# Designing a minibinder against a NERD domain-containing protein

A tryptophan lies one helical turn from a tyrosine, with lysines and arginines nearby, at this site on the NERD domain-containing protein from Candidatus Desantisbacteria. All structures and binding outcomes here come from computation, not from measurement.

Target sequence: MNDKIYYESNLCLDFTKSRLAKKVDKKGFGGLSSVDFIVETENKSIFIEVKNISSGEEEQQKEWINELSKPKQNPFLFKMGVKFKDTILKKWAMNEDYDKEIHYIVILKFDKFNVSQRYKLWKEFHSYLPLCLRTNPDFKRKVTLTRWKIYNVEEWNNDTYYRKFPIRVLGHV

Starting binder: MRLFDFLRDSGDYFDQIDLLIEEAIRQGYTGEEIVSLLQEYFGIPEDEAIEIVLTFFEDNGYEELAEALREAVRRRR

Computed backbone of the complex, before any changes:
Amino acid sequence: MNDKIYYESNLCLDFTKSRLAKKVDKKGFGGLSSVDFIVETENKSIFIEVKNISSGEEEQQKEWINELSKPKQNPFLFKMGVKFKDTILKKWAMNEDYDKEIHYIVILKFDKFNVSQRYKLWKEFHSYLPLCLRTNPDFKRKVTLTRWKIYNVEEWNNDTYYRKFPIRVLGHV
Amino acid sequence: MRLFDFLRDSGDYFDQIDLLIEEAIRQGYTGEEIVSLLQEYFGIPEDEAIEIVLTFFEDNGYEELAEALREAVRRRR
């Protein structure tokens, strides 16, 4: 089996062109969360969270619409921010390197949530992320988060940088 | 169109949308024309493109442009 090809629900994530790819281990100490995947290139770490809501139950999809649509104090974005911060905390605790430039991409596969809704969500995303860890000179340990996005699968596959790591939708066999 | 050639060198989908809107405003395009550009360059359906352009206008303090676009949309019923 290719150790850089991953399956998440009905998605196949192909990271074979990366230097390193891993699905982040969620077992361990309670109270810490994480993103789903970390993909390393020579000069970047790509943190990837996958939310495939379209593959879930219809009642659960309705609950997701309500959560994603909150205009302020968005609980989805809060959770995405916690996942990012906890991923860094886990790396720190395990004495792993996080010195590279970091991109954080949330892949939101949800057919009922259109591009304008993802755009609005993206415009608020920065306020839930610890951007000061890049810029504040008092912080000795830097976390260089430079790019954050909320993409569907097509937007990921069409991005000029990420399209070398294609995501394929399965389930029409 | 030559006036948006900078988009071909940008690798970021949402950043490309923002860059297109900013450049179109600088060149005097109306909200309706910007909606049409989003449809042409990104294949975004009209209603969704309207929402994106309104979001950009409101987030960046272009209130006169936002109101003009809202009124133009109302007239098109």

The binder has 77 residues, so every residue numbered above 100 belongs to the target. Each step modifies the reference, meaning the best design so far, and only a predicted gain is carried forward.

## The target helix and its neighbouring strand

Problem 1. Binder Glu48 touches target Asn114 and Val115, hydrogen bonding to the latter's backbone, while Ile52 rests on Ser116 and Tyr119. What does Glu48Arg+Ile52Glu do?

Solution. It brings a large predicted loss, with no reliable binding pose. Burying a charge against Tyr119 may be costly, though the charge reversal at 48 could also contribute.

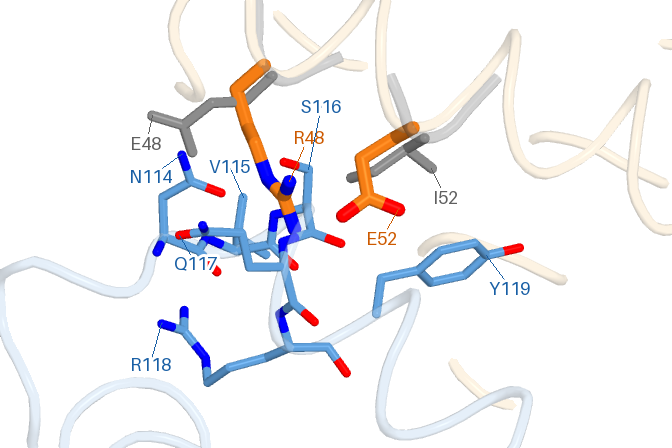
Glu48Arg+Ile52Glu is laid onto the reference pose near Val115, Ser116 and Tyr119, with old side chains gray, new ones orange and target residues blue. These views use one predicted model apiece and draw its polar contacts as dashes; the text goes by what most predictions agree on, which may be fewer bonds.

Problem 2. Binder Asp18 hydrogen bonds to Tyr119, lies against it and Trp122, and forms a salt bridge with Lys123. Ile44 touches Val115. How does Asp18Phe+Ile44Trp fare?

Solution. The pair is predicted to be strongly deleterious, and the binder cannot be placed confidently. Phenylalanine can supply neither of aspartate's polar links, which may be part of the cause.

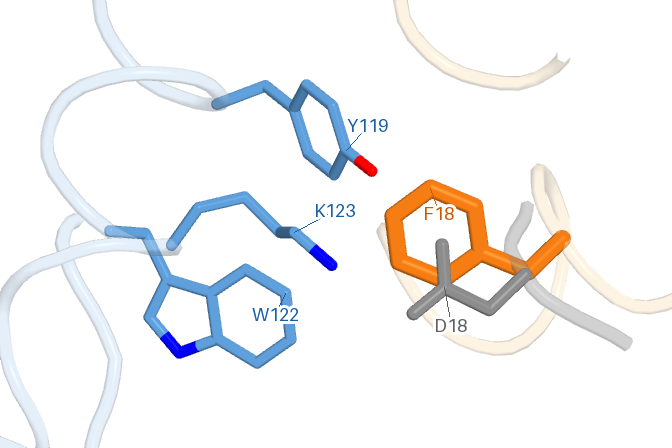
Asp18Phe is shown with target Tyr119, Trp122 and Lys123.

Problem 3. Asp15, in the binder's first helix, pairs with Lys149, and loop residue Ile44 meets Val115. What follows from Asp15Ile+Ile44Trp?

Solution. A predicted loss follows. Ile15 reaches Trp122 and Trp44 still meets Val115, suggesting that these nonpolar contacts do not repay the missing salt bridge.

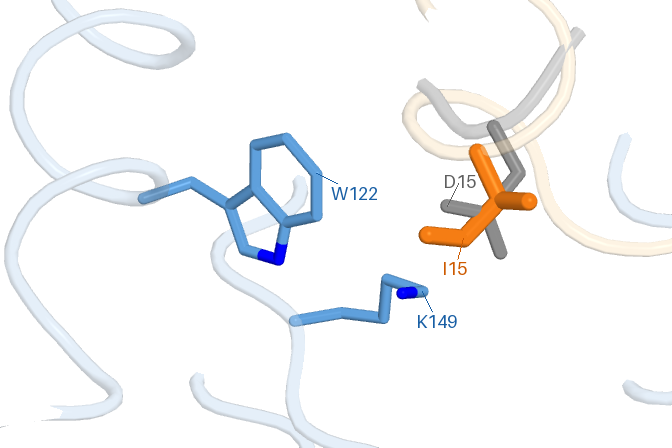
Asp15Ile is shown with target Trp122 and Lys149.

Problem 4. Binder loop residue Asp12 forms salt bridges with Arg147 and Lys149, while Phe14 nestles among Val115, Arg118, Tyr119 and Trp122. What about Asp12Tyr+Phe14Asp?

Solution. The predicted loss is large, and no dependable pose emerges. A small carboxylate is probably a poor substitute for a ring among aromatic neighbours, although both replacements may matter.

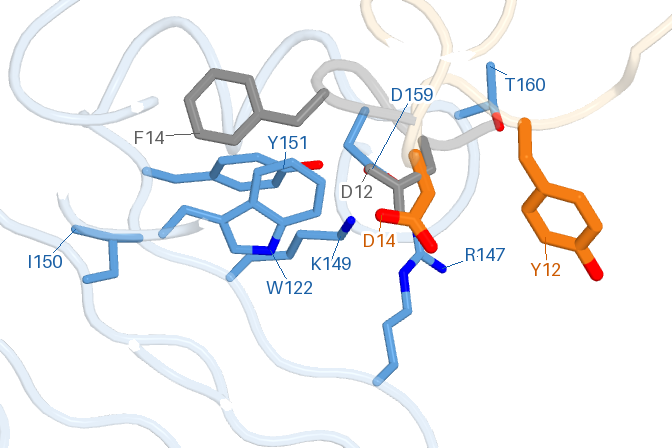
Asp12Tyr+Phe14Asp is laid onto the reference pose near target Trp122, Arg147 and Lys149.

Problem 5. Binder Phe14 shares Tyr119 with Thr55, which also touches Lys120 from the third helix. How does Phe14His+Thr55Gln compare?

Solution. It is predicted to be strongly deleterious, leaving the pose uncertain. The smaller, more polar histidine may fill the pocket poorly, or the longer glutamine may fit badly.

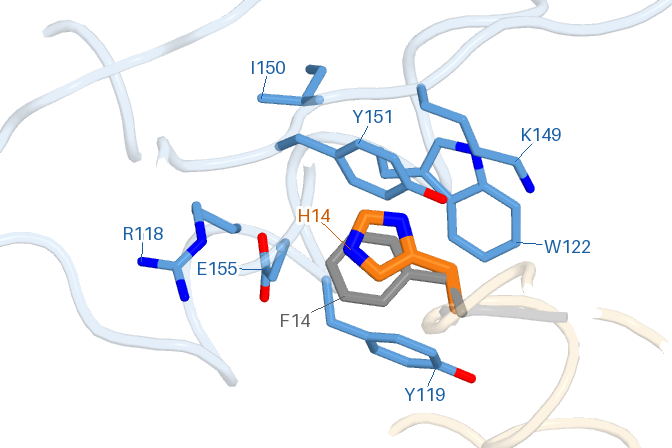
Phe14His is shown with target Arg118, Tyr119, Trp122 and Tyr151.

Problem 6. Binder Ile44 and Glu48 both contact Val115. What does Ile44Val+Glu48Arg do?

Solution. This gives a predicted loss. Val44 only grazes Val115, and Arg48 lies along Asn114, Val115 and Ser116 without the backbone hydrogen bond. Binder Asp59 also approaches the like-charged Glu124. Arginine may be unwelcome near a helix already bearing Arg118 and Lys120.

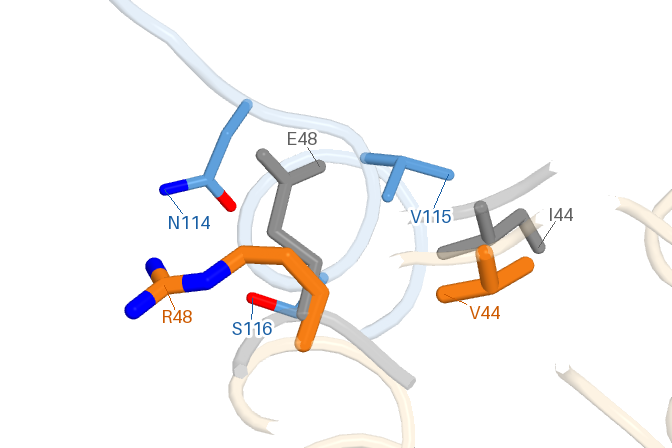
Ile44Val+Glu48Arg is shown with target Asn114, Val115 and Ser116.

Problem 7. Binder Asp12 pairs with Arg147 and Lys149, and Phe14 lies against the target helix. What comes of Asp12Leu+Phe14Gln?

Solution. The result is a large predicted loss. Leu12 touches Arg147 but forms no salt bridges. Gln14 contacts Trp122, Lys149 and Tyr151 and bonds to the Ile150 backbone, while binder Ile17 reaches Tyr119. These additions apparently cannot replace the lost ring and charge.

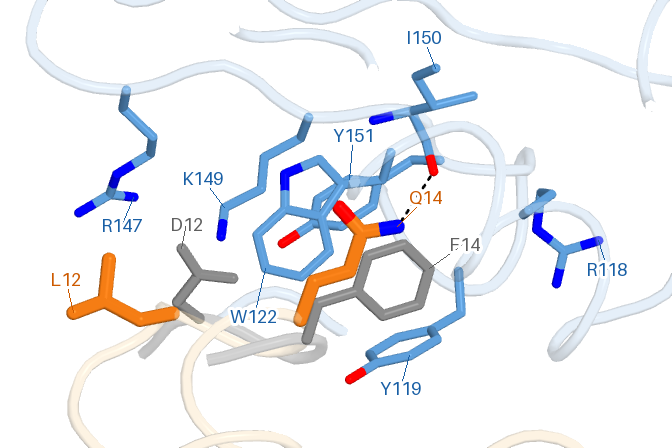
Asp12Leu+Phe14Gln is shown with target Trp122, Arg147, Lys149, Ile150 and Tyr151.

Problem 8. Binder Glu48 bonds to the Val115 backbone, and Asp59, further along the third helix, brushes Lys123. How does Glu48Gln+Asp59Ser fare?

Solution. It is predicted to be beneficial and becomes the reference. Gln48 lies against Asn114, Val115 and Ser116 without that bond, and Ser59 remains marginal. Elsewhere, Ile17 gains Tyr119, Thr55 gains Lys123, and Asp12 loses its packing against Arg147. Removing two negative charges may let the helices settle better, but neither replacement can be credited alone.

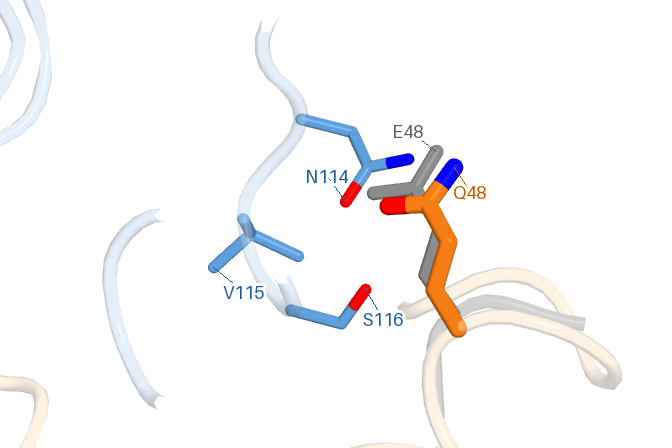
Glu48Gln is shown with target Asn114, Val115 and Ser116.

## The aromatic pocket and its rim

Problem 9. Binder Tyr13 touches Val115 and Glu155, while Phe14 contacts Val115, Arg118, Tyr119 and Trp122. What does Tyr13Val+Phe14Tyr do?

Solution. A predicted gain makes this the new reference. Both positions leave Val115, and Val13 keeps Glu155. Tyr14 retains the ring's other contacts, adds Tyr151 and Glu155, and hydrogen bonds to Arg118, Glu155 and the Ile150 backbone. Its hydroxyl plausibly satisfies the pocket's polar groups, though Val13 may help too.

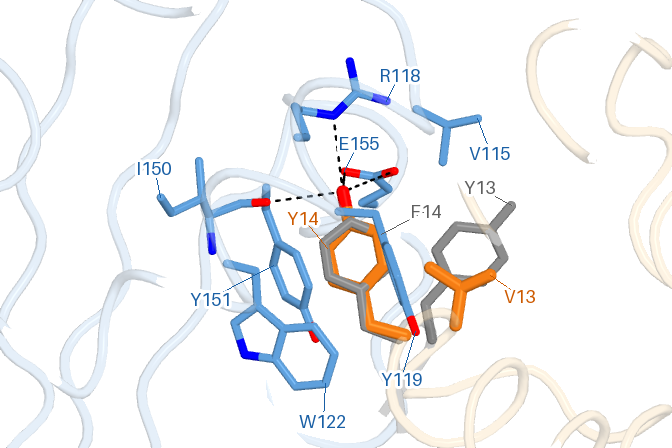
Tyr13Val+Phe14Tyr is shown with target Arg118, Trp122, Ile150 and Glu155.

Problem 10. Binder Leu3 has no lasting target contact, and Ile44 leans on Val115. What follows from Leu3Val+Ile44Val?

Solution. The pair is predicted to be neutral and is not kept. Val3 makes no lasting contact either, and Val44 still reaches Val115. The shorter side chain seems sufficient, which points toward Arg48 as the trouble in step 6.

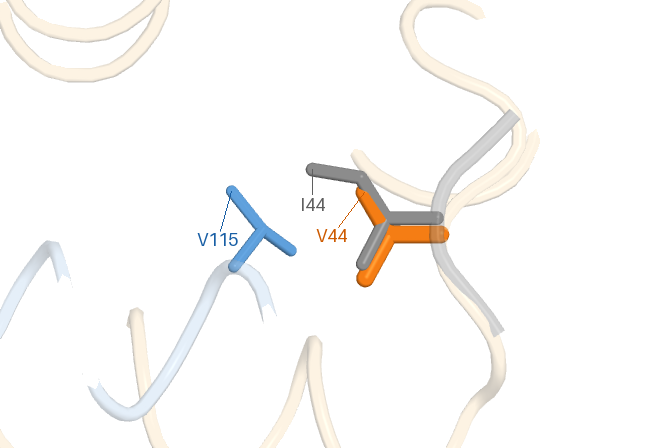
Ile44Val is shown with target Val115.

Problem 11. Binder Val13 rests on Glu155, and Ser59 skims Lys123. What about Val13Asn+Ser59Glu?

Solution. This is a predicted loss. Asn13 has no persistent partner, while Glu59 meets Lys123 without a salt bridge. Lost packing at 13 or the return of an acid at 59 could be responsible.

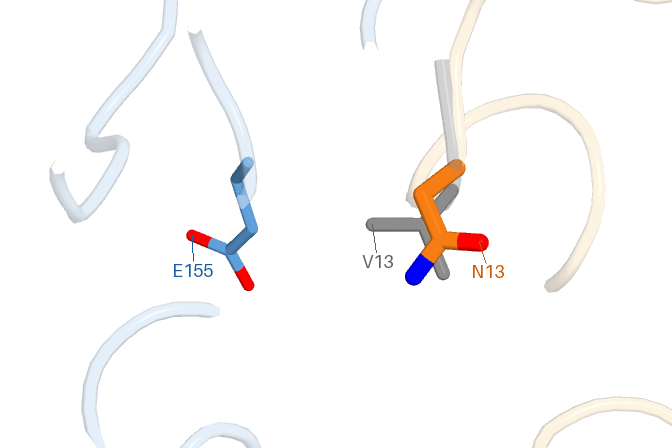
Val13Asn is shown with target Glu155.

## The basic strand and the aromatic face

Problem 12. Binder Asp12 now hydrogen bonds to Tyr151 as well as pairing with Arg147 and Lys149. Ile21 lightly touches Tyr119. How does Asp12Glu+Ile21Pro fare?

Solution. It is predicted to be strongly deleterious. Glu12 holds only Arg147, Pro21 makes no stable contact, and Tyr14 loses Trp122, although Gln48 regains Val115. Proline may distort the first helix, compounding the changes at 12.

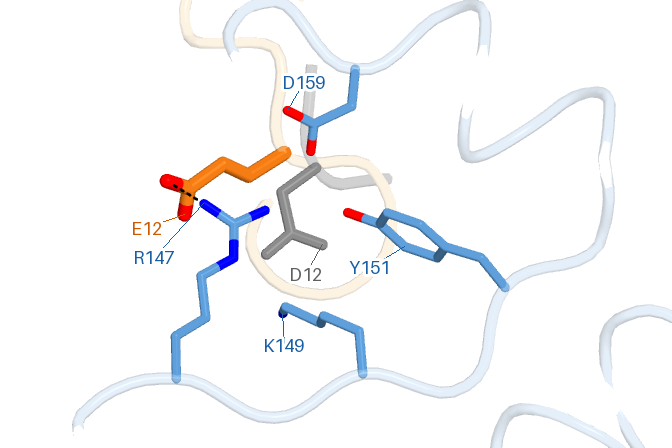
Asp12Glu is shown with target Arg147, Lys149 and Tyr151.

Problem 13. Binder Asp12 engages Arg147, Lys149 and Tyr151, and Tyr14 bonds to Arg118, Ile150 and Glu155. What does Asp12Thr+Tyr14Phe do?

Solution. It yields a predicted loss. Thr12 merely touches Tyr151, Phe14 resumes its original contacts, and Ile17 leaves Tyr119. New hydrogen bonds from Gln48 to the Val115 backbone and from Glu51 to Ser116 apparently cannot offset the polar links lost at 12 and 14.

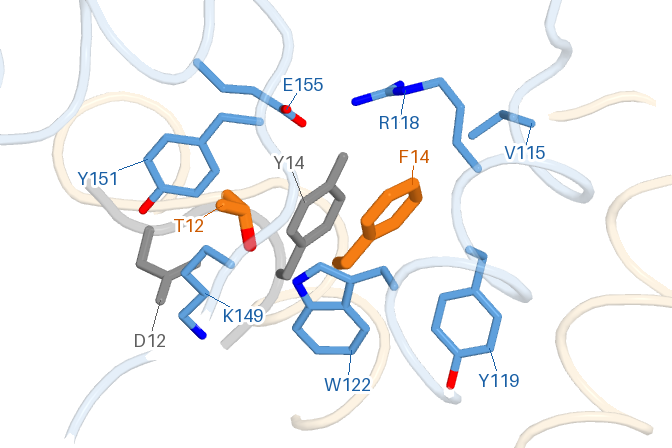
Asp12Thr+Tyr14Phe is shown with target Arg118, Lys149, Tyr151 and Glu155.

Problem 14. Binder Asp18 links Tyr119, Trp122 and Lys123, and Ile52 covers Ser116 and Tyr119. What comes of Asp18Tyr+Ile52Leu?

Solution. A large predicted loss results, with no trustworthy pose. As in step 2, a bulky ring at 18 may disrupt a polar junction, though leucine's different branching could also matter.

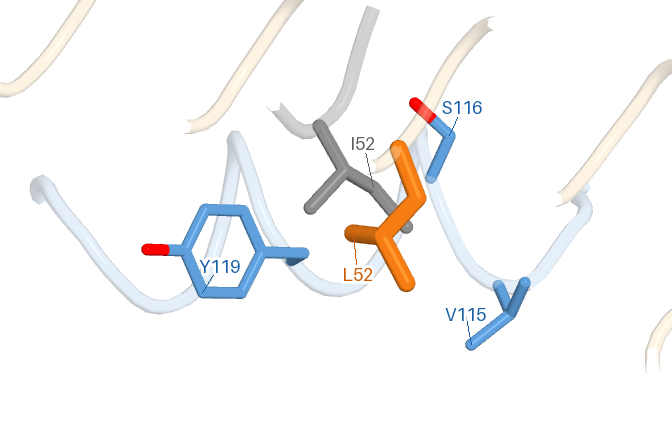
Ile52Leu is shown with target Val115, Ser116 and Tyr119.

Problem 15. Binder Tyr14 fills the pocket between Trp122 and Glu155, and Asp15 pairs with Lys149. How does Tyr14Asn+Asp15Trp compare?

Solution. The pair is predicted to be deleterious. Asn14 retains only Trp122, and Trp15 hardly reaches Lys149. Asparagine is probably too short to span the pocket, and tryptophan cannot form the salt bridge.

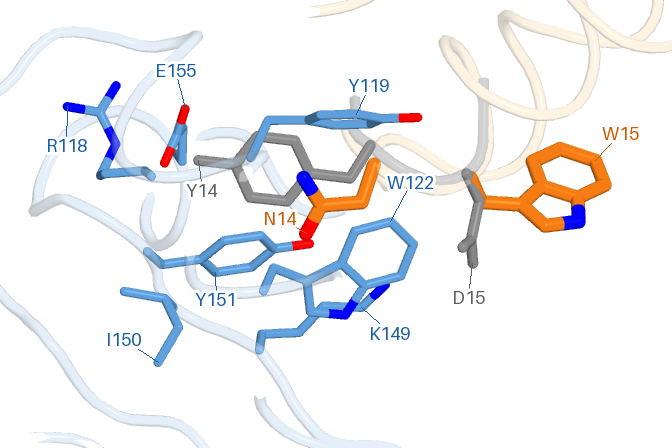
Tyr14Asn+Asp15Trp is shown with target Arg118, Trp122, Lys149 and Glu155.

Problem 16. Binder Asp12 bonds to Arg147, Lys149 and Tyr151, and Asp18 to Tyr119 and Lys123. What does Asp12Glu+Asp18Asn do?

Solution. The predicted loss is large. Glu12 keeps both salt bridges but loses Tyr151, while Asn18 keeps Tyr119 and Trp122 but loses Lys123. Side-chain length at 12, charge at 18, or both seem to matter.

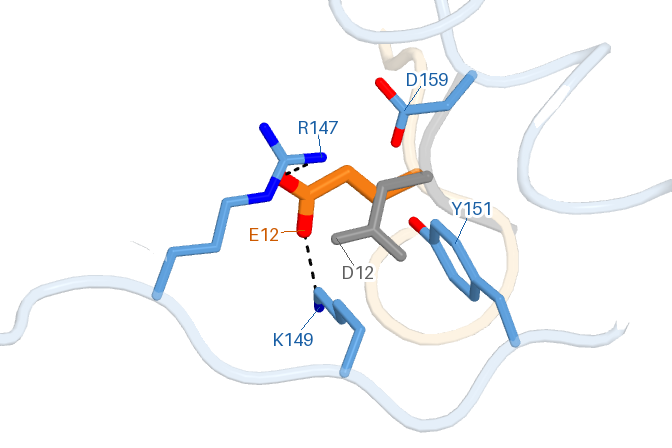
Asp12Glu is shown with target Arg147, Lys149, Tyr151 and Asp159.

Problem 17. Binder Ser10 grazes Thr160, and Asp12 holds Arg147, Lys149 and Tyr151 close to the like-charged Asp159. What follows from Ser10Pro+Asp12Ser?

Solution. This is predicted to be neutral, so the reference stays. Pro10 brushes Thr160 and Arg163, and Ser12 keeps only the Tyr151 hydrogen bond. That bond may matter more than the salt bridges, or relief from Asp159 repulsion may balance their loss.

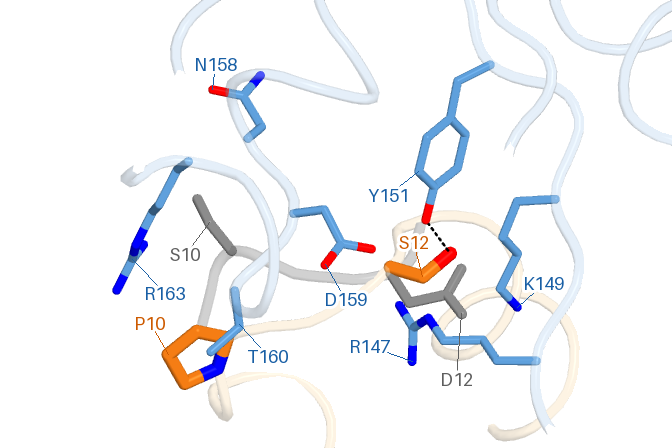
Ser10Pro+Asp12Ser is shown with target Tyr151, Asp159, Thr160 and Arg163.

## The whole interface

The best design comes from step 9 and carries Tyr13Val+Phe14Tyr+Glu48Gln+Asp59Ser. It shows a large predicted gain over the start, with a confidently modelled interface.

Final binder: MRLFDFLRDSGDVYDQIDLLIEEAIRQGYTGEEIVSLLQEYFGIPEDQAIEIVLTFFESNGYEELAEALREAVRRRR

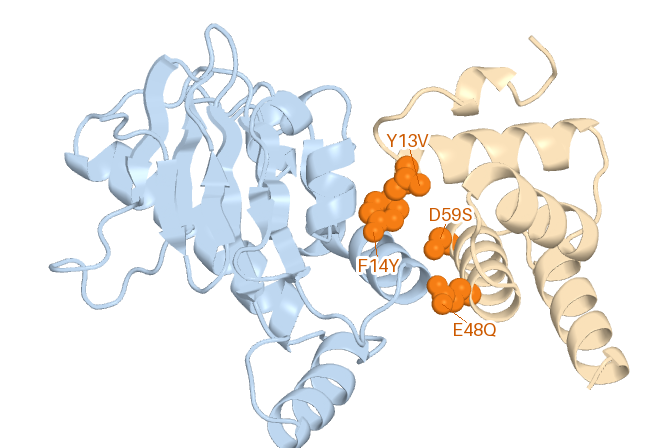
The final complex shows the target in pale blue and the binder in pale orange, with side chains that differ from the start as orange spheres.

The predictions favor tyrosine at binder position 14, combining ring contacts to Tyr119 and Trp122 with hydrogen bonds to Arg118, Glu155 and the Ile150 backbone. They also favor aspartates at 15 and 18, facing Lys149 and Lys123, and a short hydrogen-bonding partner for Tyr151 at 12, either aspartate or serine.

Around this core, the favored design places Ile17, Ile52 and Thr55 against Tyr119, with valine at 13 and uncharged polar residues at 48 and 59. Either isoleucine or valine serves at 44.

Because replacements came in pairs, individual preferences remain inferences. With that limit, the predictions argue against smaller polar residues at 14, rings or loss of charge at 18, glutamate at 12 or 52, arginine at 48, and proline within the first helix.